Mutating a nanobody against a reductase-activating protein: a walk through the mutants

The target is the anaerobic ribonucleoside-triphosphate reductase-activating protein from Gammaproteobacteria, possibly one domain of it.

Target sequence: MNYMTYNPVDFINGEGTRCSIFVSGCEHHCHKCFNAKSFPFDAGSEFNSEIEKTIINDLTDTRIKRNGLSILGGEPLHPKNLNSVLKLVKRVRSESPQSDIWLWTGYRLEELEKEQLEVVNYLDVLIDGKFDHKLADPSLKWRGSSNQRVIYLK

Starting nanobody, numbered like the target, sequentially from its first residue: QVQLQESGGGLVQAGGSLRLSCAASGQTFSILTMGWFRQAPGKEREFVALILLRINVAYYADSVQGRFTISRDNAETTVYLQMNSLKPEDTAVYYCAASTRVVFSDPDDYDYWGQGTQVTVSS

Predicted complex (target, then binder):
């Protein structure tokens, strides 16, 4: 898996102060999406043990208290990203159990397969659904369109 | 621990209706999925319906689509199965099941089970 951006301090992508990681790779709507730079699965930087350790160190750093981790970007639940995302959420639960975990997906919860649901079952909050410009509402929190859902799992 | 208690089974004539209830007790705040399965004599336990409690979305087996409705009580962790236009082939023991995960039609993914309630549909 690759990632476009890691933010060690993020105030806008979920509740409270967060770490956020924007994964690379998406197949949802290539001709409709503005950010084609994130669509290639080999775009950005390699997600390896160094960045994974950095995320854990930042989540456990008491000098900047964080509510948890946000996983966004391309498609975190895409089969090509799934093993790396699963490993990350497992490690967060093991090494930083007080951190919550938020994830954004263009899939809907109802269409996820068992392997994708394994990741979902580590989350506190799932934001699901594709952005739909016909349903855009700038007053919505953490989502751009009213067809998307904020699903509290914990 | 979660405990499930079914009620509402019985004998009904073909074309009739029954409403099953499943009351969950114990640590129910952690339940994400509740469902109904059934087992006829000599057959494997089969999926009937489920509800994803956080989003209130229901799924049905093809054999019951349009005839059965799963619903929930907003105030309690109680799930209902309204069974309309009943057929003799609906005769089975009906089981309530629950999971603390988001799961679908695979009975092996459900952690908690009721004792079952008999539904008999006479021709």
């Amino acid at each position: 898996m690759n990632y476009m951006t890691y933010n060690p301090v993020d105030f806008i992508n979920g509740e409270g102060t967060r770490c956020s990681i924007f994964v690379s790779g998406c197949e949802h709507h290539c001709h409709k999406c503005f950010n084609a730079k994130s669509f290639p699965f080999d775009a950005g930087s390699e997600f390896n043990s160094e960045i994974e350790k950095t995320i854990i160190n930042d989540l456990t750093d008491t000098r900047i208290k964080r509510n948890g981790l946000s996983i966004l970007g391309g498609e975190p639940l895409h089969p090509k990203n799934l093993n790396s995302v699963l490993k990350l959420v497992k490690r967060v639960r093991s090494e930083s159990p007080q951190s919550d975990i938020w994830l954004w997906t263009g899939y809907r919860l109802e269409e996820l397969e068992k392997e994708q649901l394994e990741v979902v079952n580590y989350l506190d909050v799932l934001i699901d659904g594709k952005f739909d410009h016909k349903l855009a509402d700038p007053s919505l929190k953490w989502r751009g369109s009213s067809n998307q859902r904020v699903i509290y799992l914990k | 621990q979660v405990q499930l208690q079914e009620s509402g089974g019985g004998l009904v004539q073909a074309g009739g209706s029954l409403r099953l209830s499943c009351a969950a007790s114990g640590q129910t705040f952690s339940i994400l999925t509740m469902g109904w399965f059934r087992q006829a004599p000599g057959k494997e336990r089969e999926f009937v319906a489920l509800i994803l409690l956080r989003i209130n979305v229901a799924y049905y087996a093809d054999s019951v689509q349009g005839r059965f409705t799963i619903s929930r009580d907003n105030a309690e962790t109680t799930v209902y199965l309204q069974m309309n236009s009943l057929k003799p082939e609906d005769t089975a023991v009906y089981y309530c099941a629950a999971s603390t995960r988001v799961v679908f039609s695979d009975p092996d993914d459900y952690d908690y089970w009721g004792q079952g309630t008999q539904v008999t549909v006479s021709s």

Every structure here is a model and every ranking is computed from such modelled interfaces; nothing has been measured.

1. The first mutant carries two mutations, Ile55Phe in CDR2 and Val102His in CDR3. In the baseline, which is the starting nanobody, Ile55 packs against target Ile151. Val102 sits against target Leu109 and Leu117, and its backbone hydrogen-bonds to target Asn121. The pair is expected to hurt, and badly: the mutant ranks far lower, so the baseline stays. The model doesn't place either new side chain reliably. One plausible reason is that histidine, larger and more polar than valine, suits a greasy patch of leucines poorly, but the two changes can't be separated.

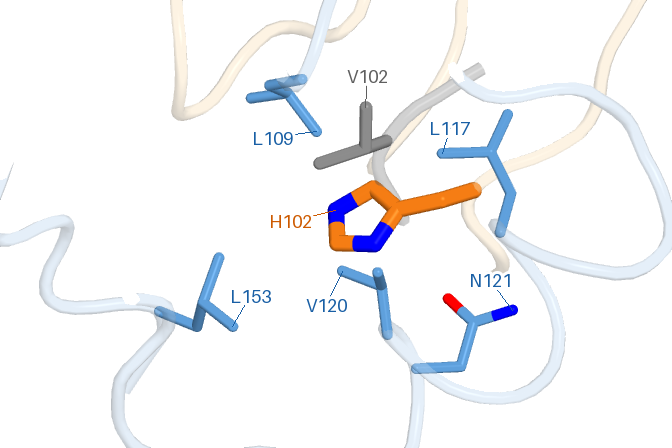
Val102His, with the old side chain in gray, the new one in orange and target residues Leu109, Leu117, Val120, Asn121 and Leu153 in blue. Dashes in these pictures mark polar contacts in a single prediction; the text counts only contacts that most of the models share.

2. Next come Ile55Trp and Arg101Lys. Ile55 is the CDR2 residue resting on target Ile151, and Arg101, in CDR3, packs against target Asn121. This mutant also ranks far lower, and the baseline is unchanged. Its new contacts can't be read with confidence. Tryptophan is much bigger than isoleucine and may simply not fit the same space, while Arg101Lys keeps the positive charge.

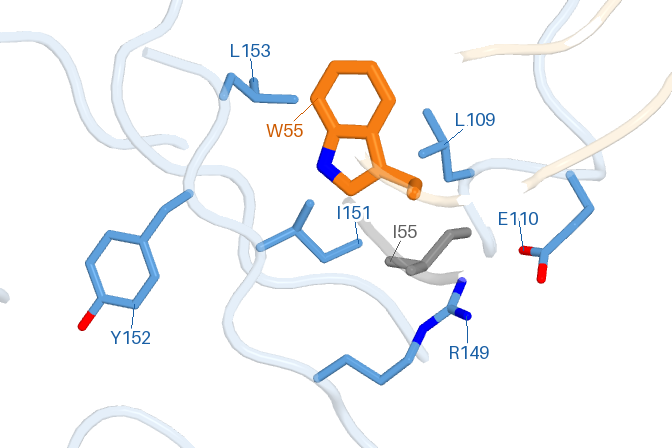
Ile55Trp, drawn with target residues Leu109, Glu110, Arg149, Ile151, Tyr152 and Leu153.

3. Now Val57Leu in CDR2 with Asp109Leu in CDR3. Val57 only grazes target Glu110 and Arg149. Asp109 does more, forming a salt bridge with target Lys114. The mutant is expected to hurt, plainly though not as severely as the first two, and the baseline holds. The new side chains aren't confidently placed. Leucine has no charge to offer Lys114, so losing that salt bridge is a likely part of the cost.

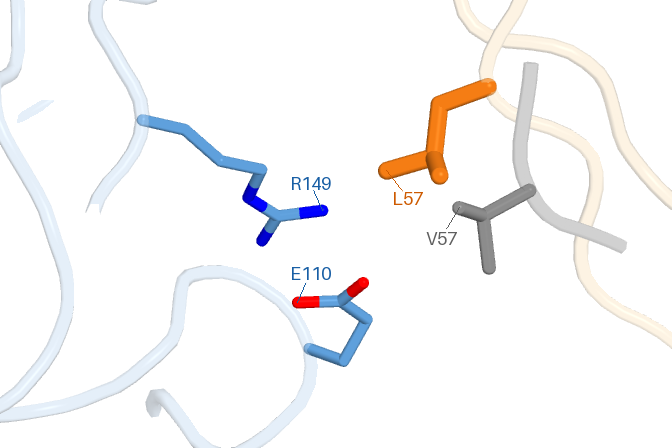
Val57Leu, beside target residues Glu110 and Arg149.

4. This mutant combines Arg54Trp in CDR2 with Asp106Ala in CDR3. Arg54 packs on target Tyr152, while Asp106 both packs against target Lys114 and forms a salt bridge with it. The outcome is a large drop in rank, and we keep the baseline. What the new residues touch is uncertain. Alanine can't pair with a lysine's charge, which probably matters here, though the tryptophan may contribute too.

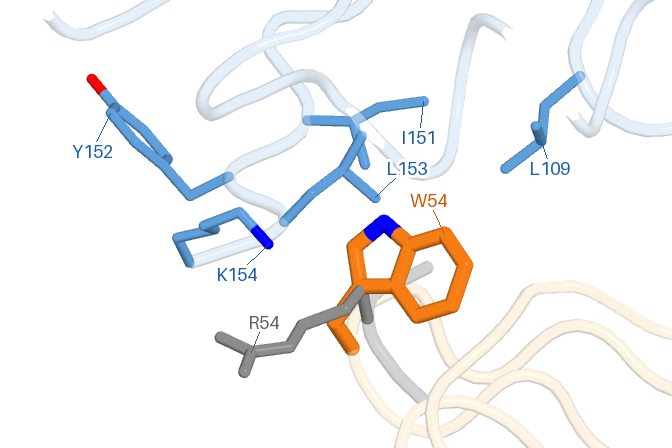
Arg54Trp, laid onto the earlier design's pose, with target residues Leu109, Ile151, Tyr152, Leu153 and Lys154.

5. Ile55Trp returns, this time with Tyr59Arg, also in CDR2. Ile55 still rests on target Ile151, and Tyr59 lies against target Glu110. The mutant ranks far lower, and the baseline stays put. No dependable contacts can be read for either new residue. On charge alone, an arginine near Glu110 might look attractive, so the contacts don't explain this result; the bulky tryptophan is again a possible culprit.

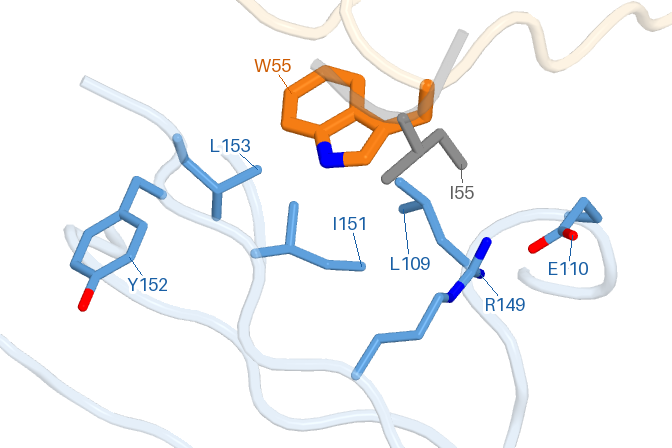
Ile55Trp, in the mutant that also carries Tyr59Arg, with target residues Leu109, Glu110, Arg149, Ile151, Tyr152 and Leu153.

6. Here the mutations are Ile55Met and Asp106Leu. The old residues are familiar: Ile55 against target Ile151, and Asp106 packed on and salt-bridged to target Lys114. The pair is expected to hurt strongly, so the baseline carries on. The model is unsure where the replacements sit. Leucine, like alanine before it, removes the negative charge facing Lys114, and that is the simplest explanation, with methionine's share unknown.

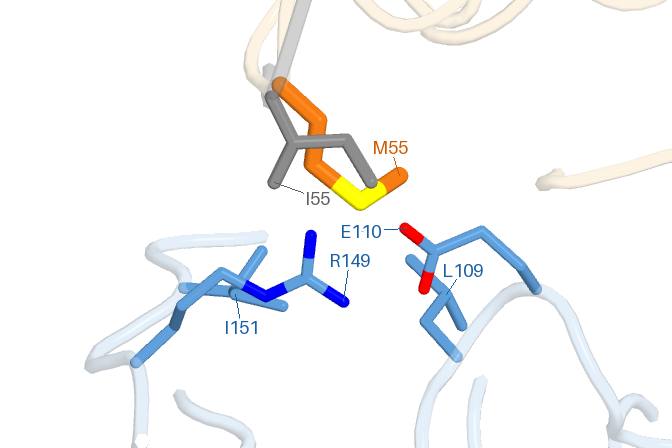
Ile55Met, laid onto the earlier design's pose, with target residues Leu109, Glu110, Arg149 and Ile151.

7. We turn to Ala58Gly in CDR2 and Arg101Leu in CDR3. Ala58 has no lasting contact with the target, and Arg101 packs on target Asn121. This mutant ranks higher and becomes the new baseline. Leu101 still packs on Asn121, and elsewhere the binder's Leu52 now settles against target Leu109. Leucine may do the same packing without a charge that had no partner here, but the glycine could also play a part.

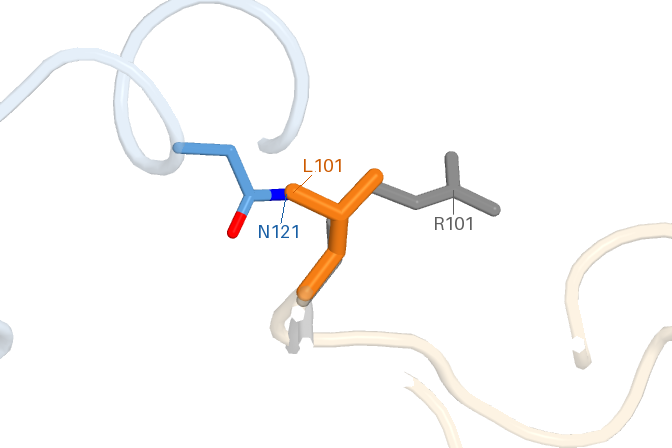
Arg101Leu, next to target residue Asn121.

8. On that baseline we place Val102Ser and Asp106Asn, both in CDR3. Val102 packs on target Leu109 and Leu117, with its backbone hydrogen-bonded to target Asn121; Asp106 holds the salt bridge to target Lys114. The mutant falls far below the baseline, which doesn't change. Neither new residue has a trustworthy placement. Asparagine is close to aspartate in size but carries no charge, so a lost salt bridge fits the drop, as does swapping greasy valine for small, polar serine.

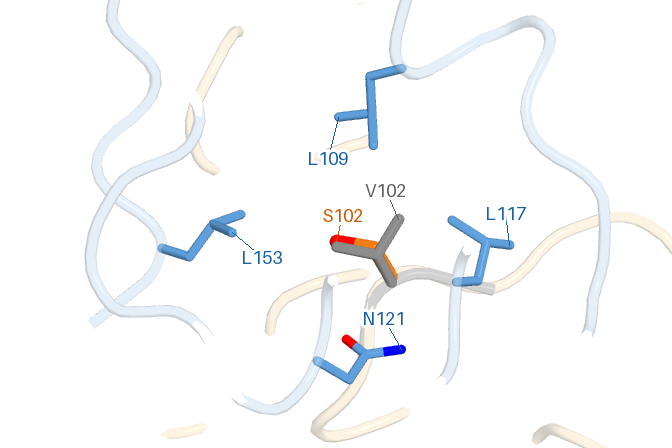
Val102Ser, laid onto the earlier design's pose, with target residues Leu109, Leu117, Asn121 and Leu153.

9. The next pair is Val57Ser in CDR2 and Val103Thr in CDR3. Val57 makes only slight contact with target Glu110 and Arg149, and Val103 has no steady contact at all. The mutant is expected to help, and it replaces the baseline. Ser57 still just brushes Glu110, while Thr103 now lightly touches target Leu117. These contacts are too faint to explain much; a polar serine may sit more comfortably than valine beside a charged glutamate.

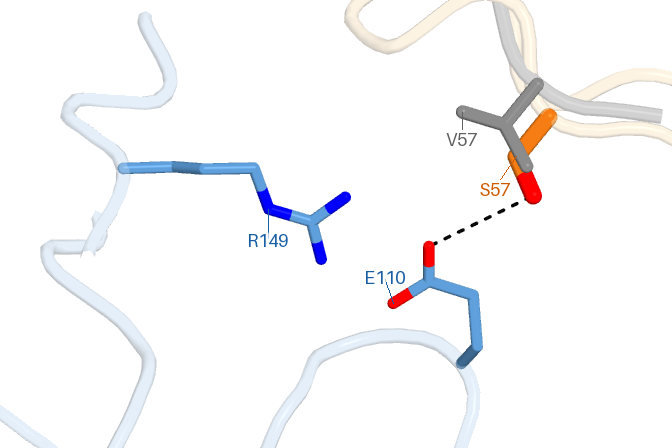
Val57Ser, beside target residues Glu110 and Arg149.

10. Staying in CDR3, we take Phe104Leu and its neighbour Ser105Asp. Phe104 packs on target Glu110 and Leu117; Ser105 makes no steady contact. The result ranks higher, and this mutant is the new baseline. Leu104 keeps its packing on Leu117 but gives up Glu110, and the side chain of the binder's Tyr59 now hydrogen-bonds to Glu110's backbone. Perhaps the smaller leucine leaves more room there. Asp105 still touches nothing steadily, so its contribution is unclear.

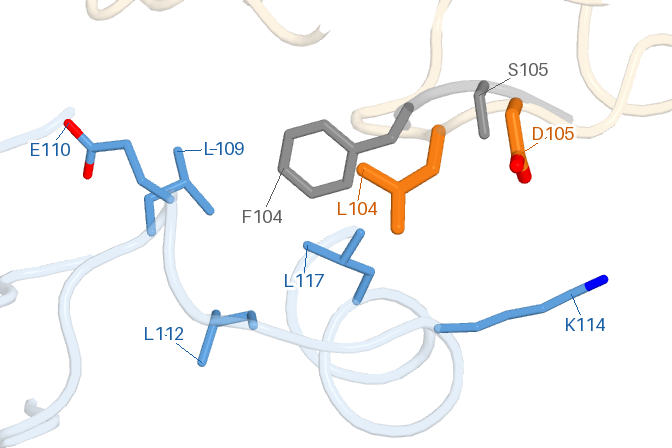
Phe104Leu and Ser105Asp, with target residues Leu109, Glu110, Leu112, Lys114 and Leu117.

11. This mutant has Ser57Asp and Leu101Lys. In the current baseline, Ser57 packs on target Glu110 and Leu101 on target Asn121. The mutant ranks far lower, leaving the baseline in place. Lys101 still packs on Asn121, but Asp57 puts a negative charge close to the negative Glu110, and Tyr59's hydrogen bond to Glu110's backbone disappears. Repulsion between like charges is the likely reason, though Lys101 can't be cleared.

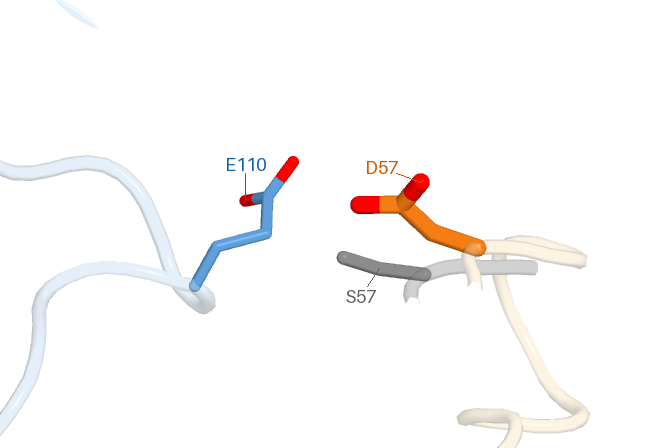
Ser57Asp, beside target residue Glu110.

12. Now two very conservative mutations, Ile55Leu and Leu104Ile, each swapping one isomer for the other. Ile55 by this point packs on target Leu109, Glu110, Arg149 and Ile151, and Leu104 packs on target Leu117. The mutant is expected to hurt, by a large margin, and the baseline survives. Leu55 keeps only Ile151, while Ile104 stays on Leu117. Ser57 gains a hydrogen bond to Glu110, but Arg54 loses one to the backbone of target Tyr152, and Val102 no longer packs on Leu117. Since size and greasiness barely change, side-chain shape seems to matter.

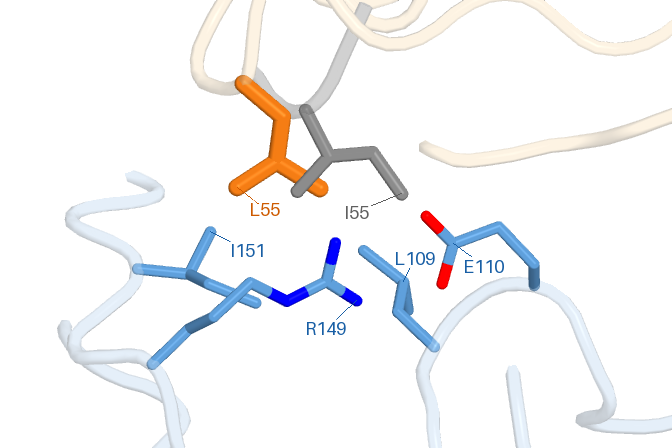
Ile55Leu, with target residues Leu109, Glu110, Arg149 and Ile151.

13. Back in CDR3, the mutations are Val102Phe and Thr103Tyr. Val102 packs on target Leu117 and hydrogen-bonds through its backbone to target Asn121; Thr103 just grazes Leu117. The mutant ranks far lower, and the baseline remains. The model can't settle the new contacts. Two large aromatic rings replace two small side chains, so crowding is a reasonable guess, but which ring matters more is unknown.

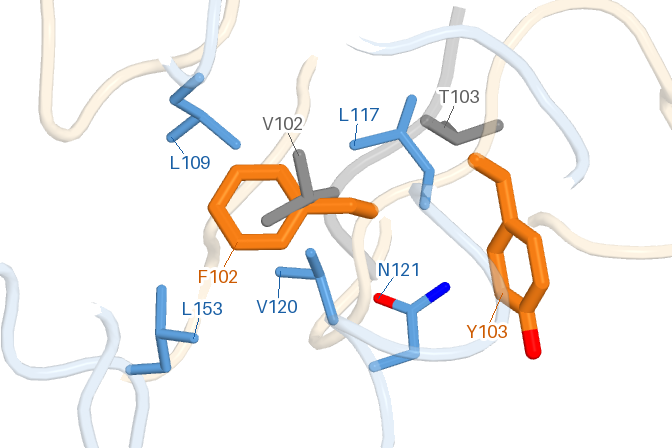
Val102Phe and Thr103Tyr, with target residues Leu109, Leu117, Val120, Asn121 and Leu153.

14. Two leucines become phenylalanines here: Leu32Phe in CDR1 and Leu52Phe in CDR2. Leu32 lightly touches target Leu153, and Leu52 packs on target Leu109. The mutant ranks plainly lower, and the baseline is kept. Yet Phe32 packs properly on Leu153, and Phe52 reaches both Leu109 and Glu110. Ser57 gains a hydrogen bond to Glu110, and Val102 gains packing on target Val120. Against that, Ile55 loses Leu109 and Glu110, and Arg54's hydrogen bond moves from the backbone of Tyr152 to that of Lys154. The larger rings may displace Ile55, though the contacts alone don't settle it.

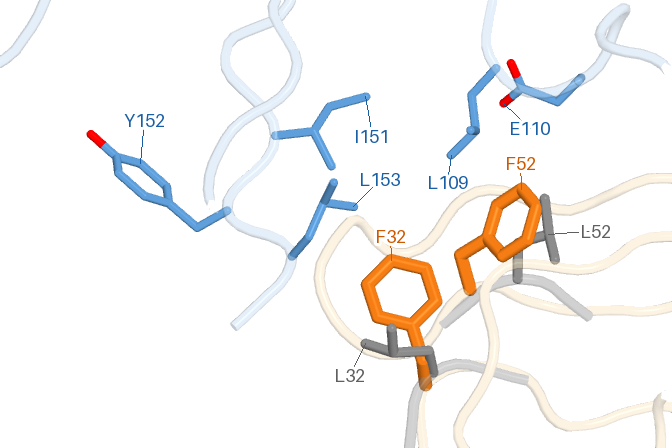
Leu52Phe and Leu32Phe, with target residues Leu109, Glu110, Ile151, Tyr152 and Leu153.

15. Finally, Ile55Tyr and Tyr59Lys, both in CDR2. Ile55 packs on target Leu109, Glu110, Arg149 and Ile151, while Tyr59 packs on Glu110 and its side chain hydrogen-bonds to that residue's backbone. The mutant is expected to hurt badly, and the baseline stands. The new contacts can't be trusted. Tyrosine is larger and more polar than isoleucine, which may spoil the packing; lysine's positive charge near Glu110 evidently doesn't make up for the combined change.

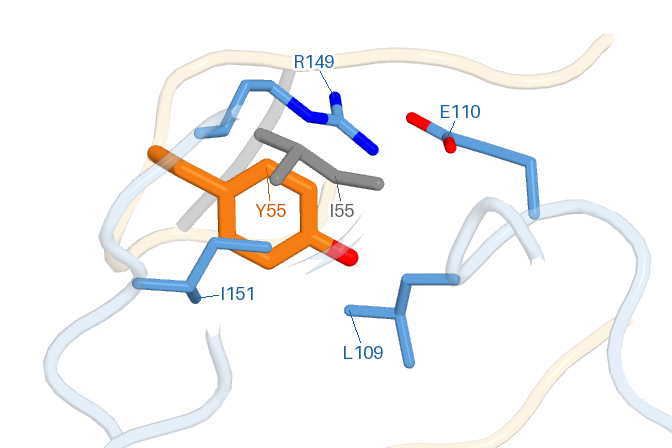
Ile55Tyr, with target residues Leu109, Glu110, Arg149 and Ile151.

So the best design is the mutant from the tenth paragraph. It differs from the start by Val57Ser, Ala58Gly, Arg101Leu, Val103Thr, Phe104Leu and Ser105Asp, and it ranks far higher, with an interface modelled at moderate confidence.

Final nanobody: QVQLQESGGGLVQAGGSLRLSCAASGQTFSILTMGWFRQAPGKEREFVALILLRINSGYYADSVQGRFTISRDNAETTVYLQMNSLKPEDTAVYYCAASTLVTLDDPDDYDYWGQGTQVTVSS

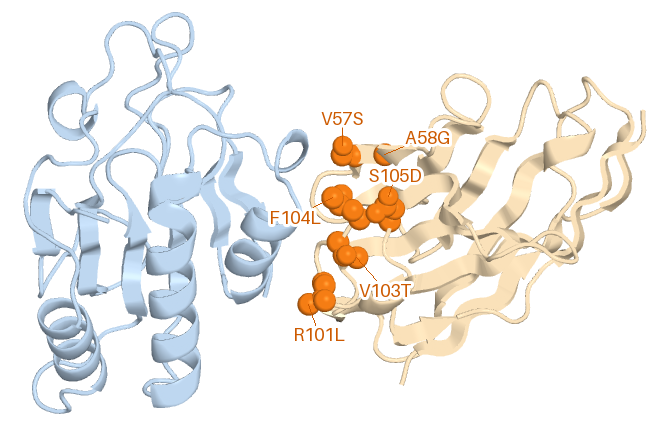
The whole final complex, with the target in pale blue, the binder in pale orange and the side chains that differ from the start as orange spheres.

What does this target want from a binder? The predictions favor isoleucine at position 55, against target Leu109, Glu110, Arg149 and Ile151: phenylalanine, tryptophan, methionine, leucine and tyrosine all rank far lower, though always alongside a second mutation. At 102 they favor a small, greasy valine on Leu117; histidine, serine and phenylalanine all fare badly, again in pairs. Position 104 does well with leucine on the same Leu117.

Charge needs care. Keep aspartate at 106 to face Lys114, since alanine, leucine and asparagine each come with a large drop. Asp109 may help in the same way, on thinner evidence. Near Glu110, small, polar serine at 57 looks better than aspartate, and tyrosine at 59 looks safer than arginine or lysine. At 101, leucine against Asn121 is favored over lysine. Avoid adding bulk at 52, or at 102 and 103 together. Because every mutant here changes two residues at once, these remain patterns to test one mutation at a time, not settled rules.